The target is the putative pterin-4-alpha-carbinolamine dehydratase of Koribacter versatilis.

Target sequence: MSKTLTDPELQTALGSLHGWAKNGIAIERKYEFKDFLEAMKFVNKVADAAEAAGHHPDIQIVYSRVTLQLTSHDSGGVTHRDIKMAGRLNEIHP

Starting antibody Fv, each chain numbered sequentially: VH: QVQLVQSGAEVKKPGASVKVSCKASGYTSTVQEINWVRQATGQGLEWMGWILIEFGLTGYAQKFQGRVTMTRNTSISTAYMELSSLRSEDTAVYYCARDREGSERYIFAYWGQGTTVTVSS VL: QSVLTQPPSVSAAPGQKVTISCSGSSSNIGRNYVSWYQQLPGTAPKLLIYDNNKRPSGIPDRFSGSKSGTSATLGITGLQTGDEADYYCGTYDSVTDEPGVFGGGTKLTVL

Predicted structure:
């Protein structure tokens, strides 16, 4: 069970994570796509990365809008694993 | 091809500190977690800690908490491990290693060449 | 000493088979994937097996891994003199949150 980040650590990490913000015990990024098919292409890339890492975001899809939330449920908050995944997701979609 | 290139050998006296560098190259991703593992002569592998280079986040083995500091210089993709209050039992080869890209399974797929640190009076 | 227990040495003749055991606990091997590393004399460790039984590209299929309960096994068939090395198992420990829990190493001699 990984340690959760302190608030200063999280704020520092978010400074390097374009589009991600704290939301309760999670970090979250919202995406807007041209249409549903482009949103689903992105979601499938997210799924591939999450399976490879063994760490999965919560994924919400509403038409062309996607919301990703990252948290470590067994730790009760954001850990370095969430930060690492958020960084990778930003490489998938800058 | 992924490469981890470490700084050269060091000779130190007890009570001193040593700082070893590890430059990473050849990655497709800039999200890099560098782990530090040491090996005393004729002994096994001992994990020391990790640093997530882009974010500066660290995690240290309990044994080294208070004596080890891991830092980085993101612009040159380099991680550093500094061990203070050196003792003769800290004489070892110090390796940096990287997990397989994107895995939380802690698979050390890439290793630096090692840096020999000798602590003697 | 080491959290994971390996025999200190094993030996066999060229062409033969050998197995190397790695014994741990429910917090490490029992719940987590096991990796194996080969360390030739004077060199850094090299990943040999990951995810209990998978080989990275370039590792011949005469190297195999398995896991049962809190134990893991590395198998090597068709032994060659170039296989003389130290072999380490490694895993994560879920209780201590330590990603580099290693065995003490096994020296393989090919006679």
């Amino acid at each position: 069970m990984s340690k959760t980040l302190t608030d200063p650590e999280l704020q520092t990490a978010l400074g390097s994570l374009h589009g991600w913000a704290k939301n309760g015990i999670a970090i979250e990024r919202k995406y807007e796509f041209k249409d549903f098919l482009e949103a689903m292409k992105f979601v499938n890339k997210v799924a591939d990365a999450a399976e490879a890492a063994g760490h999965h975001p919560d994924i919400q899809i509403v038409y062309s809008r996607v919301t990703l939330q990252l948290t470590s449920h067994d730790s009760g908050g954001v850990t370095h694993r969430d930060i690492k995944m958020a960084g990778r997701l930003n490489e998938i979609h800058p | 091809q992924v490469q981890l290139v470490q700084s050269g050998a060091e000779v130190k006296k007890p009570g001193a500190s040593v700082k070893v560098s590890c430059k990473a190259s050849g990655y497709t991703s800039t999200v890099q977690e560098i782990n530090w593992v040491r090996q005393a002569t004729g002994q096994g592998l001992e994990w020391m800690g990790w640093i997530l280079i882009e974010f500066g986040l660290t995690g240290y083995a309990q044994k080294f908490q208070g004596r080890v500091t891991m830092t980085r210089n993101t612009s040159i993709s380099t991680a550093y491990m500094e061990l203070s209050s050196l003792r003769s039992e800290d004489t070892a080869v110090y390796y940096c290693a990287r997990d397989r890209e994107g895995s939380e399974r802690y698979i050390f797929a890439y290793w630096g060449q090692g840096t020999t640190v000798t602590v003697s009076s | 000493q080491s959290v994971l227990t390996q025999p200190p040495s094993v030996s066999a003749a060229p062409g033969q088979k050998v197995t190397i055991s790695c014994s741990g606990s429910s917090s490490n091997i029992g719940r987590n994937y096991v990796s194996w590393y080969q360390q030739l004399p004077g060199t850094a460790p090299k990943l040999l097996i990951y995810d209990n039984n998978k080989r990275p590209s370039g590792i011949p299929d005469r190297f195999s891994g398995s896991k049962s309960g809190t134990s893991a096994t590395l198998g090597i068939t068709g032994l060659q003199t170039g296989d003389e090395a130290d072999y380490y198992c490694g895993t994560y420990d879920s209780v201590t949150d330590e990603p580099g829990v290693f065995g003490g190493g096994t020296k393989l001699t090919v006679l």

All structures and binding outcomes here are computed predictions, not measurements.

The first mutant, heavy D99L+E104Q, has a neutral predicted effect, so the starting design remains the parent. In CDR-H3, heavy E104 forms a salt bridge with target R81 and a main-chain hydrogen bond with target A53. Glutamine keeps the main-chain bond, exchanges the salt bridge for hydrogen bonds and adds packing against target H55, R81 and K84. Heavy L99 only grazes target K84, where the aspartate had no stable contact.

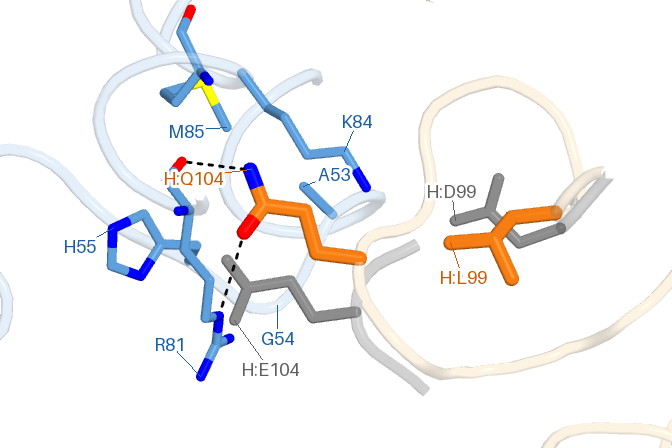
Heavy D99L+E104Q near target A53, H55, R81 and K84, with old side chains gray, new ones orange and target residues blue. Only one of the repeated predictions is pictured each time, with dashes for its possible hydrogen bonds; the discussion ignores those that don't recur across predictions.

For heavy L52R, the predicted effect is strongly negative. The parent's CDR-H2 leucine rests against target K84, whereas the mutant cannot be placed on the target with confidence. Crowding a positive charge against lysine is a plausible cause, though no reliable contacts confirm it.

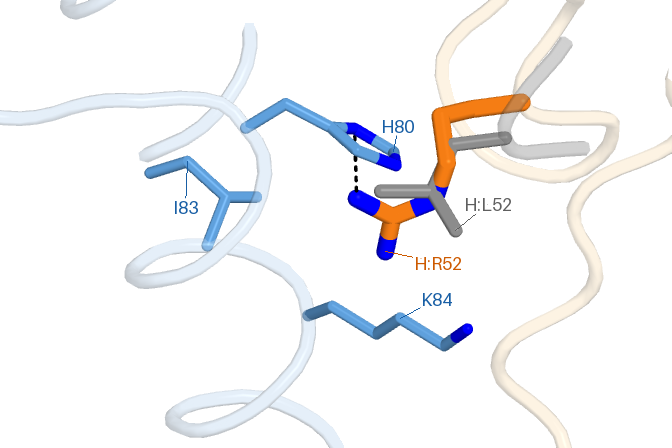
Heavy L52R beside target H80, I83 and K84.

Heavy V31I + light D97N is predicted to be neutral. In CDR-H1, isoleucine covers target K84, G87 and R88 just as valine does, and its backbone adds a hydrogen bond to that arginine. In CDR-L3, asparagine stays against target M1 and S2 but loses the aspartate's hydrogen bond to the serine.

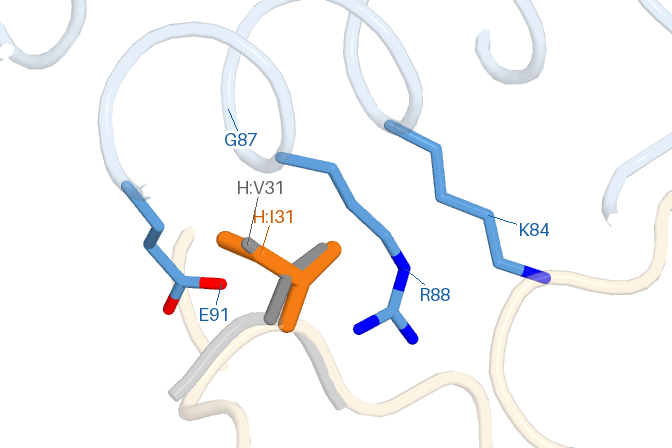
Heavy V31I with target K84, G87, R88 and E91.

Heavy L52F also leaves the prediction about level. Phenylalanine preserves the leucine's contact with target K84 and extends to target H80. Since a large ring is tolerated, arginine's difficulty here probably lies more in charge than in bulk.

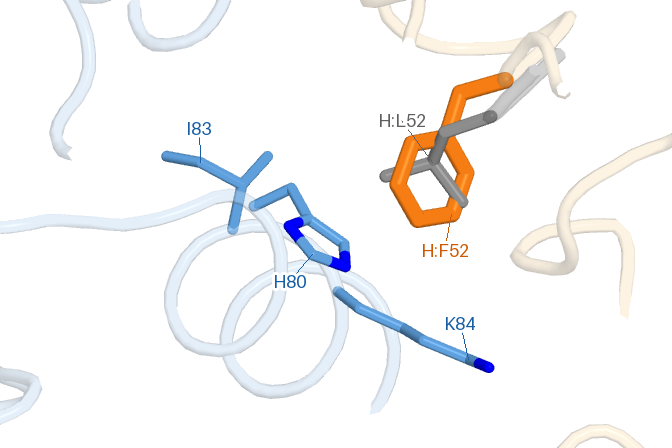
Heavy L52F beside target H80, I83 and K84.

The predicted effect of heavy E104F is positive, and this mutant becomes the parent. The salt bridge to target R81 disappears, but the main-chain bond to target A53 survives and the ring spreads onto target K84 and M85. Light Y92 also comes to lie against target R81. Covering this helical surface may be worth more than pairing with its charge.

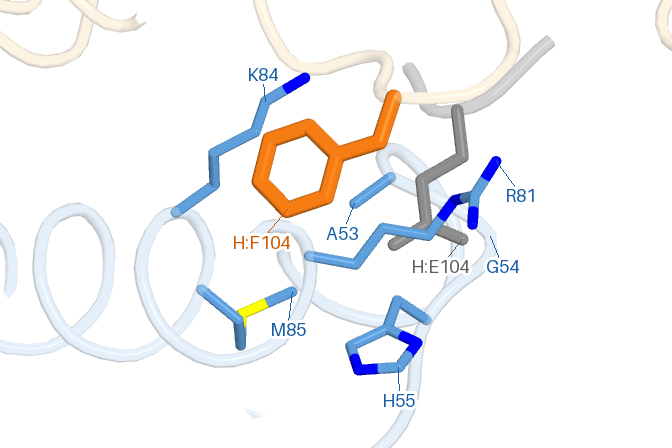
Heavy E104F among target A53, H55, R81, K84 and M85.

Light S94K makes little predicted difference. Both residues bond through the main chain to target M1, and lysine adds a salt bridge to target D74. Meanwhile light Y92 and D97 lose their contacts with target R81, which may offset the gain.

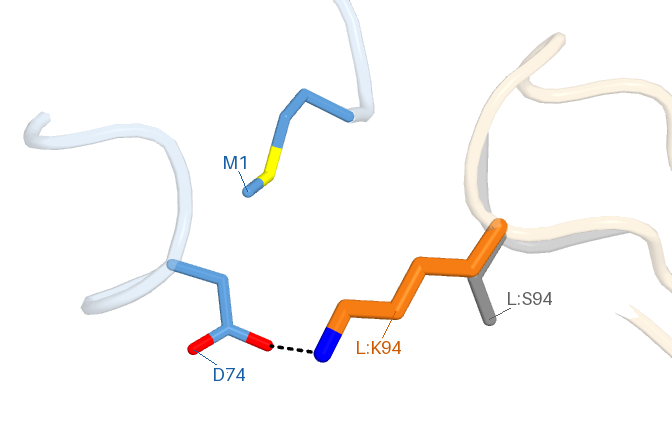
Light S94K with target M1 and D74.

Heavy F104Q + light V95S has a neutral predicted effect. Glutamine gives up the ring's contact with target M85 but reaches target H55 and hydrogen-bonds to target R81. Light position 95 only skims target M1, whether it holds valine or serine.

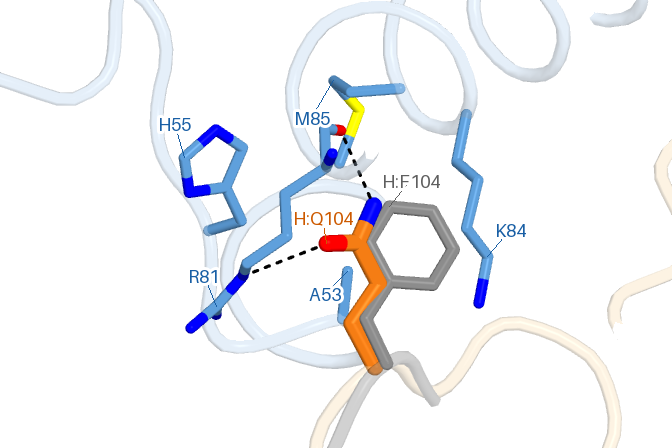
Heavy F104Q among target A53, H55, R81, K84 and M85.

With heavy T30Y+L57M, the prediction is again essentially unchanged. Tyrosine keeps the backbone bond to target E91 and substitutes packing for threonine's side-chain hydrogen bond. Methionine, like leucine, lies on the nonpolar target residues L5 and I83, while trading target E9 for H80.

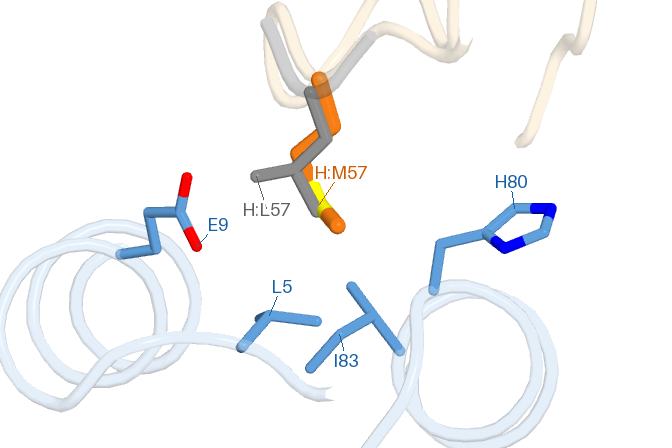
Heavy L57M with target L5, E9, H80 and I83.

Heavy F104Q alone is predicted to be neutral, so phenylalanine stays in the parent. Glutamine still contacts target A53 and K84, and in place of target M85 it gains packing and hydrogen bonds at target R81. An aromatic ring and an uncharged amide appear to be comparable ways of occupying this site.

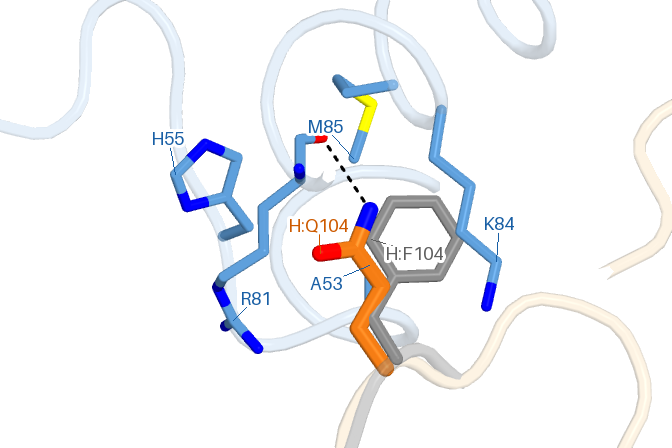
The single replacement heavy F104Q near target A53, R81, K84 and M85.

Heavy I107Q has a positive predicted effect and is carried forward. Neither side chain at this CDR-H3 position makes a lasting contact with the target. Nearby, heavy F104 gains target H55, and heavy R105 moves its hydrogen bond from the backbone of target A52 to that of E51. The loop may settle differently, but the contacts do not establish a cause.

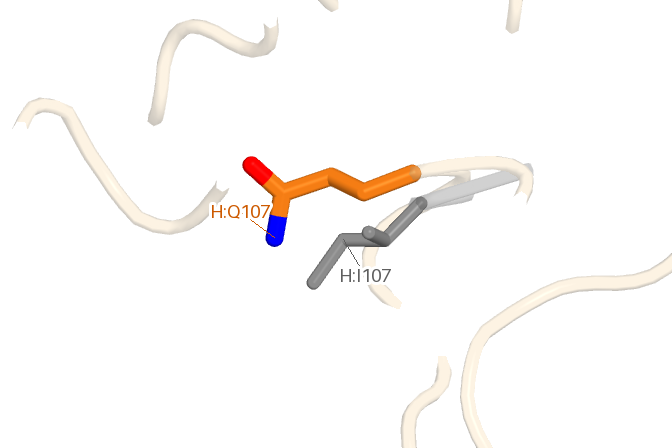
Heavy I107Q, with no target residue near enough to draw.

For heavy W50H + light Y92L, the predicted effect is negative. Histidine still meets target H80, though with a smaller ring than tryptophan's. Leucine loses the tyrosine's hydrogen bond to the backbone of target M1 and only brushes target R81. Heavy R105 and Y106 also lose hydrogen bonds to the target, and the cost cannot be assigned to either replacement alone.

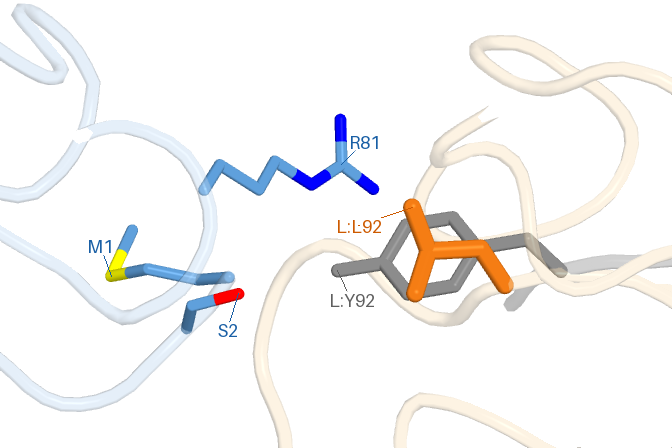
Light Y92L with target M1, S2 and R81.

Heavy W50Y gives a slightly negative predicted effect. Tyrosine retains the packing against target H80 and even adds a hydrogen bond to it. The contacts show no obvious loss, so perhaps tryptophan's broader ring simply fits better.

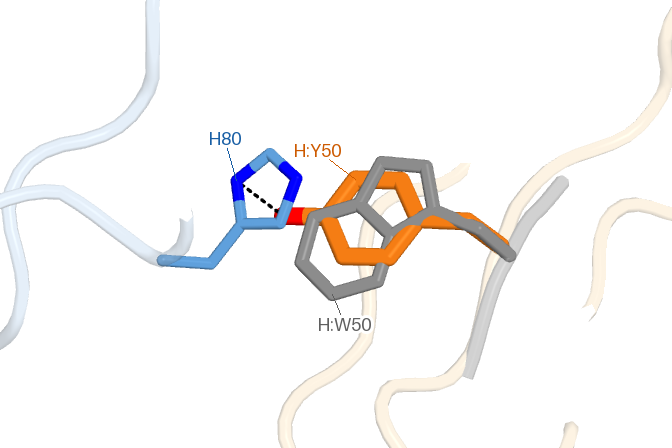
Heavy W50Y beside target H80.

Heavy S29H is neutral in the prediction. Histidine maintains serine's hydrogen bond to target E91 and adds packing against target R88 and E91. That extra contact from CDR-H1 brings no evident benefit.

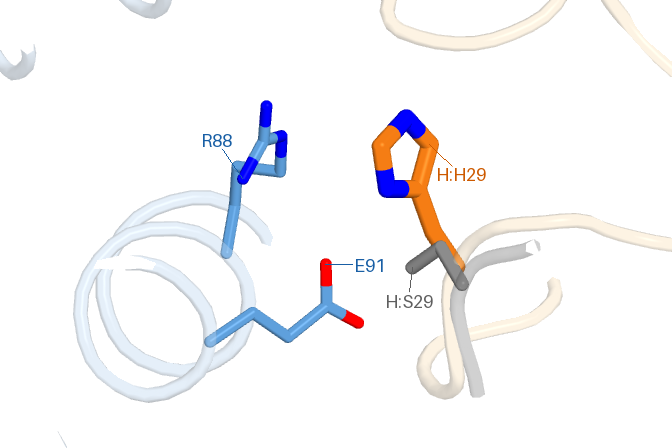
Heavy S29H with target R88 and E91.

The predicted effect of heavy E33S is likewise neutral. The CDR-H1 glutamate lies against target K84 and forms a salt bridge with it, while serine offers just a hydrogen bond. A polar partner seems sufficient for this lysine, even without a charge.

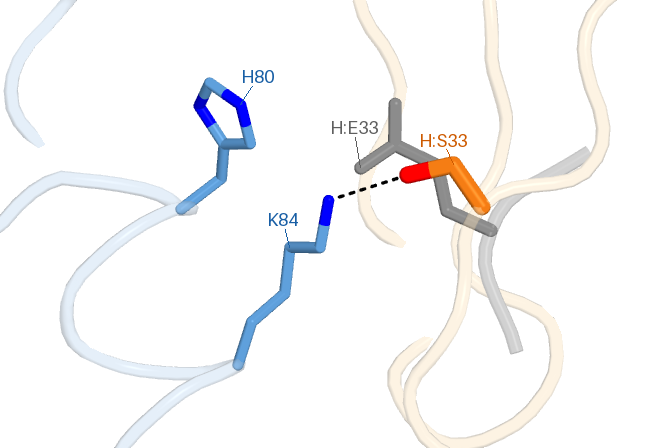
Heavy E33S with target H80 and K84.

Heavy E54K+F104Q yields a positive predicted effect and becomes the parent. Heavy position 54 has only glancing contact with target S16, before and after its charge is reversed. Heavy Q104 keeps the packing against target A53, H55 and K84, leaves M85, and engages target R81 through packing and hydrogen bonds. Heavy F104Q was neutral in an earlier parent, which points toward the lysine or the combination, but heavy E54K is never tested alone and its contacts offer no explanation.

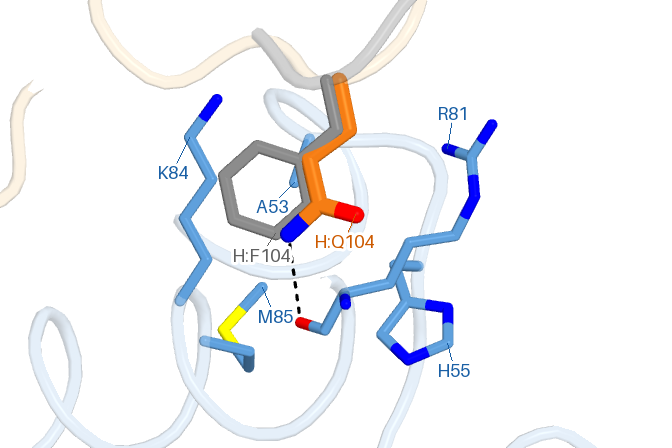
Heavy F104Q with target A53, H55, R81, K84 and M85.

With heavy R105M, the predicted effect is negative. Arginine donates a hydrogen bond to the backbone of target E51, near the end of a helix, whereas methionine finds no stable contact. Exposed carbonyls at such helix ends generally suit a positively charged donor, which may explain the preference.

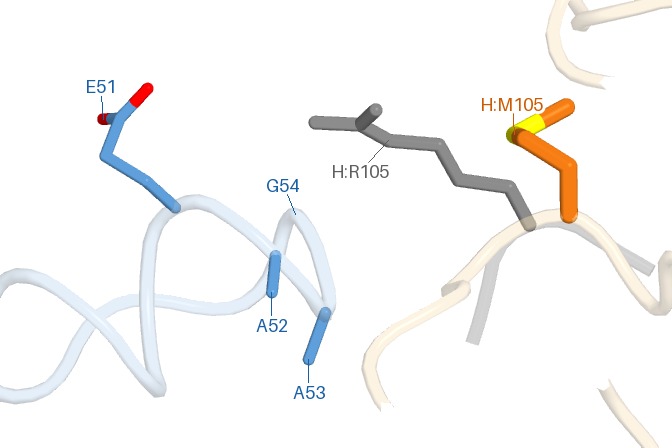
Heavy R105M along target E51, A52, A53 and G54.

Heavy F55I carries a negative predicted effect. The CDR-H2 phenylalanine spans target A13, S16, L17 and I83, bridging two helices, while isoleucine reaches only target A13. Heavy T30 also loses its hydrogen bonds to target E91. The shorter, branched side chain is hydrophobic too, but apparently cannot cover this largely nonpolar patch.

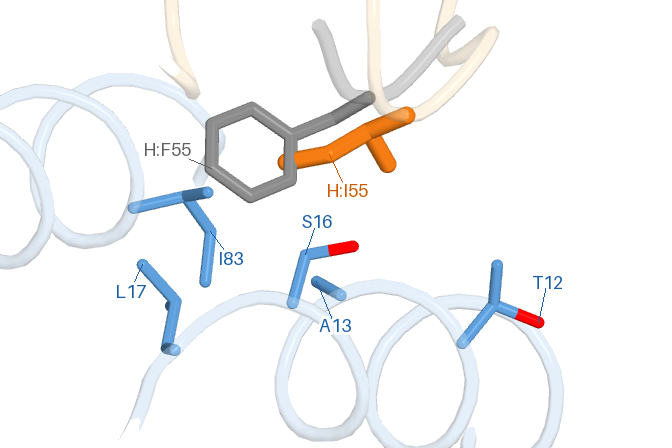
Heavy F55I with target T12, A13, S16, L17 and I83.

The predicted effect of heavy W50Q is negative. Glutamine hydrogen-bonds to target H80 but loses the tryptophan's packing against it. Alongside the milder cost of tyrosine, this suggests that a broad aromatic face matters more here than a polar bond.

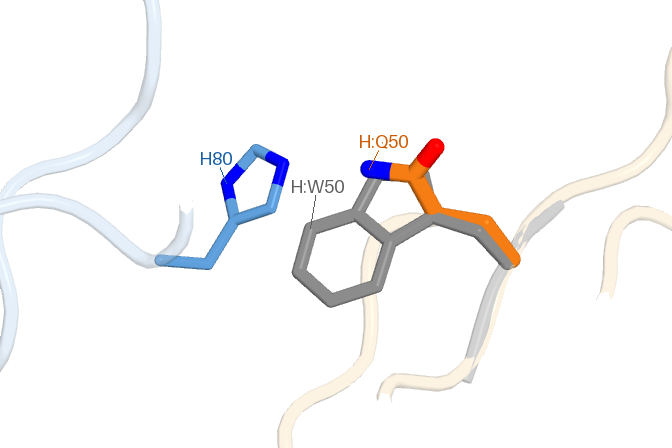
Heavy W50Q beside target H80.

The best design carries heavy E54K+E104Q+I107Q relative to the start. It is predicted to be far better than the starting antibody, and its interface is modelled with confidence.

Final sequence: VH: QVQLVQSGAEVKKPGASVKVSCKASGYTSTVQEINWVRQATGQGLEWMGWILIKFGLTGYAQKFQGRVTMTRNTSISTAYMELSSLRSEDTAVYYCARDREGSQRYQFAYWGQGTTVTVSS VL: QSVLTQPPSVSAAPGQKVTISCSGSSSNIGRNYVSWYQQLPGTAPKLLIYDNNKRPSGIPDRFSGSKSGTSATLGITGLQTGDEADYYCGTYDSVTDEPGVFGGGTKLTVL

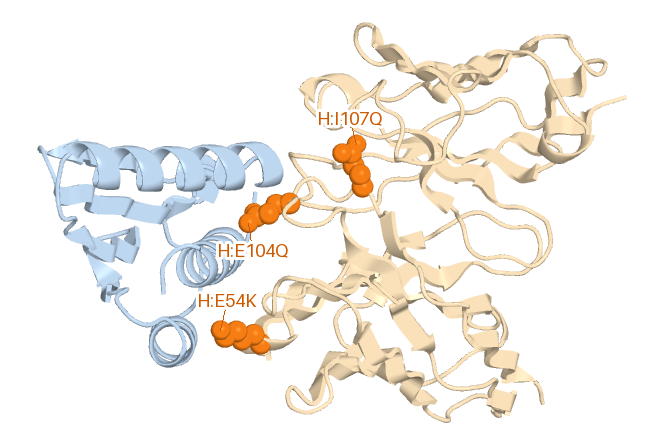
The whole final complex, with the target pale blue, the binder pale orange and side chains that differ from the start as orange spheres.

Against this target, the predictions favor an aromatic and nonpolar CDR-H2 surface: heavy W50 against target H80, heavy F55 across target A13, S16, L17 and I83, leucine or phenylalanine at heavy 52, and leucine or probably methionine at heavy 57. In CDR-H3, they favor glutamine or phenylalanine at heavy 104, with its main chain bonded to target A53, and arginine at heavy 105 to reach the target backbone. Heavy Q107 is favored despite lacking direct contact, as is heavy K54 when introduced with Q104.

CDR-H1 contacts with target K84 and E91, and CDR-L3 contacts with the target's N-terminus, accept several replacements, but added bulk or a new salt bridge there brings no predicted gain. The changes to avoid are arginine at heavy 52, smaller side chains at heavy 50 or 55, and a nonpolar substitute for heavy R105.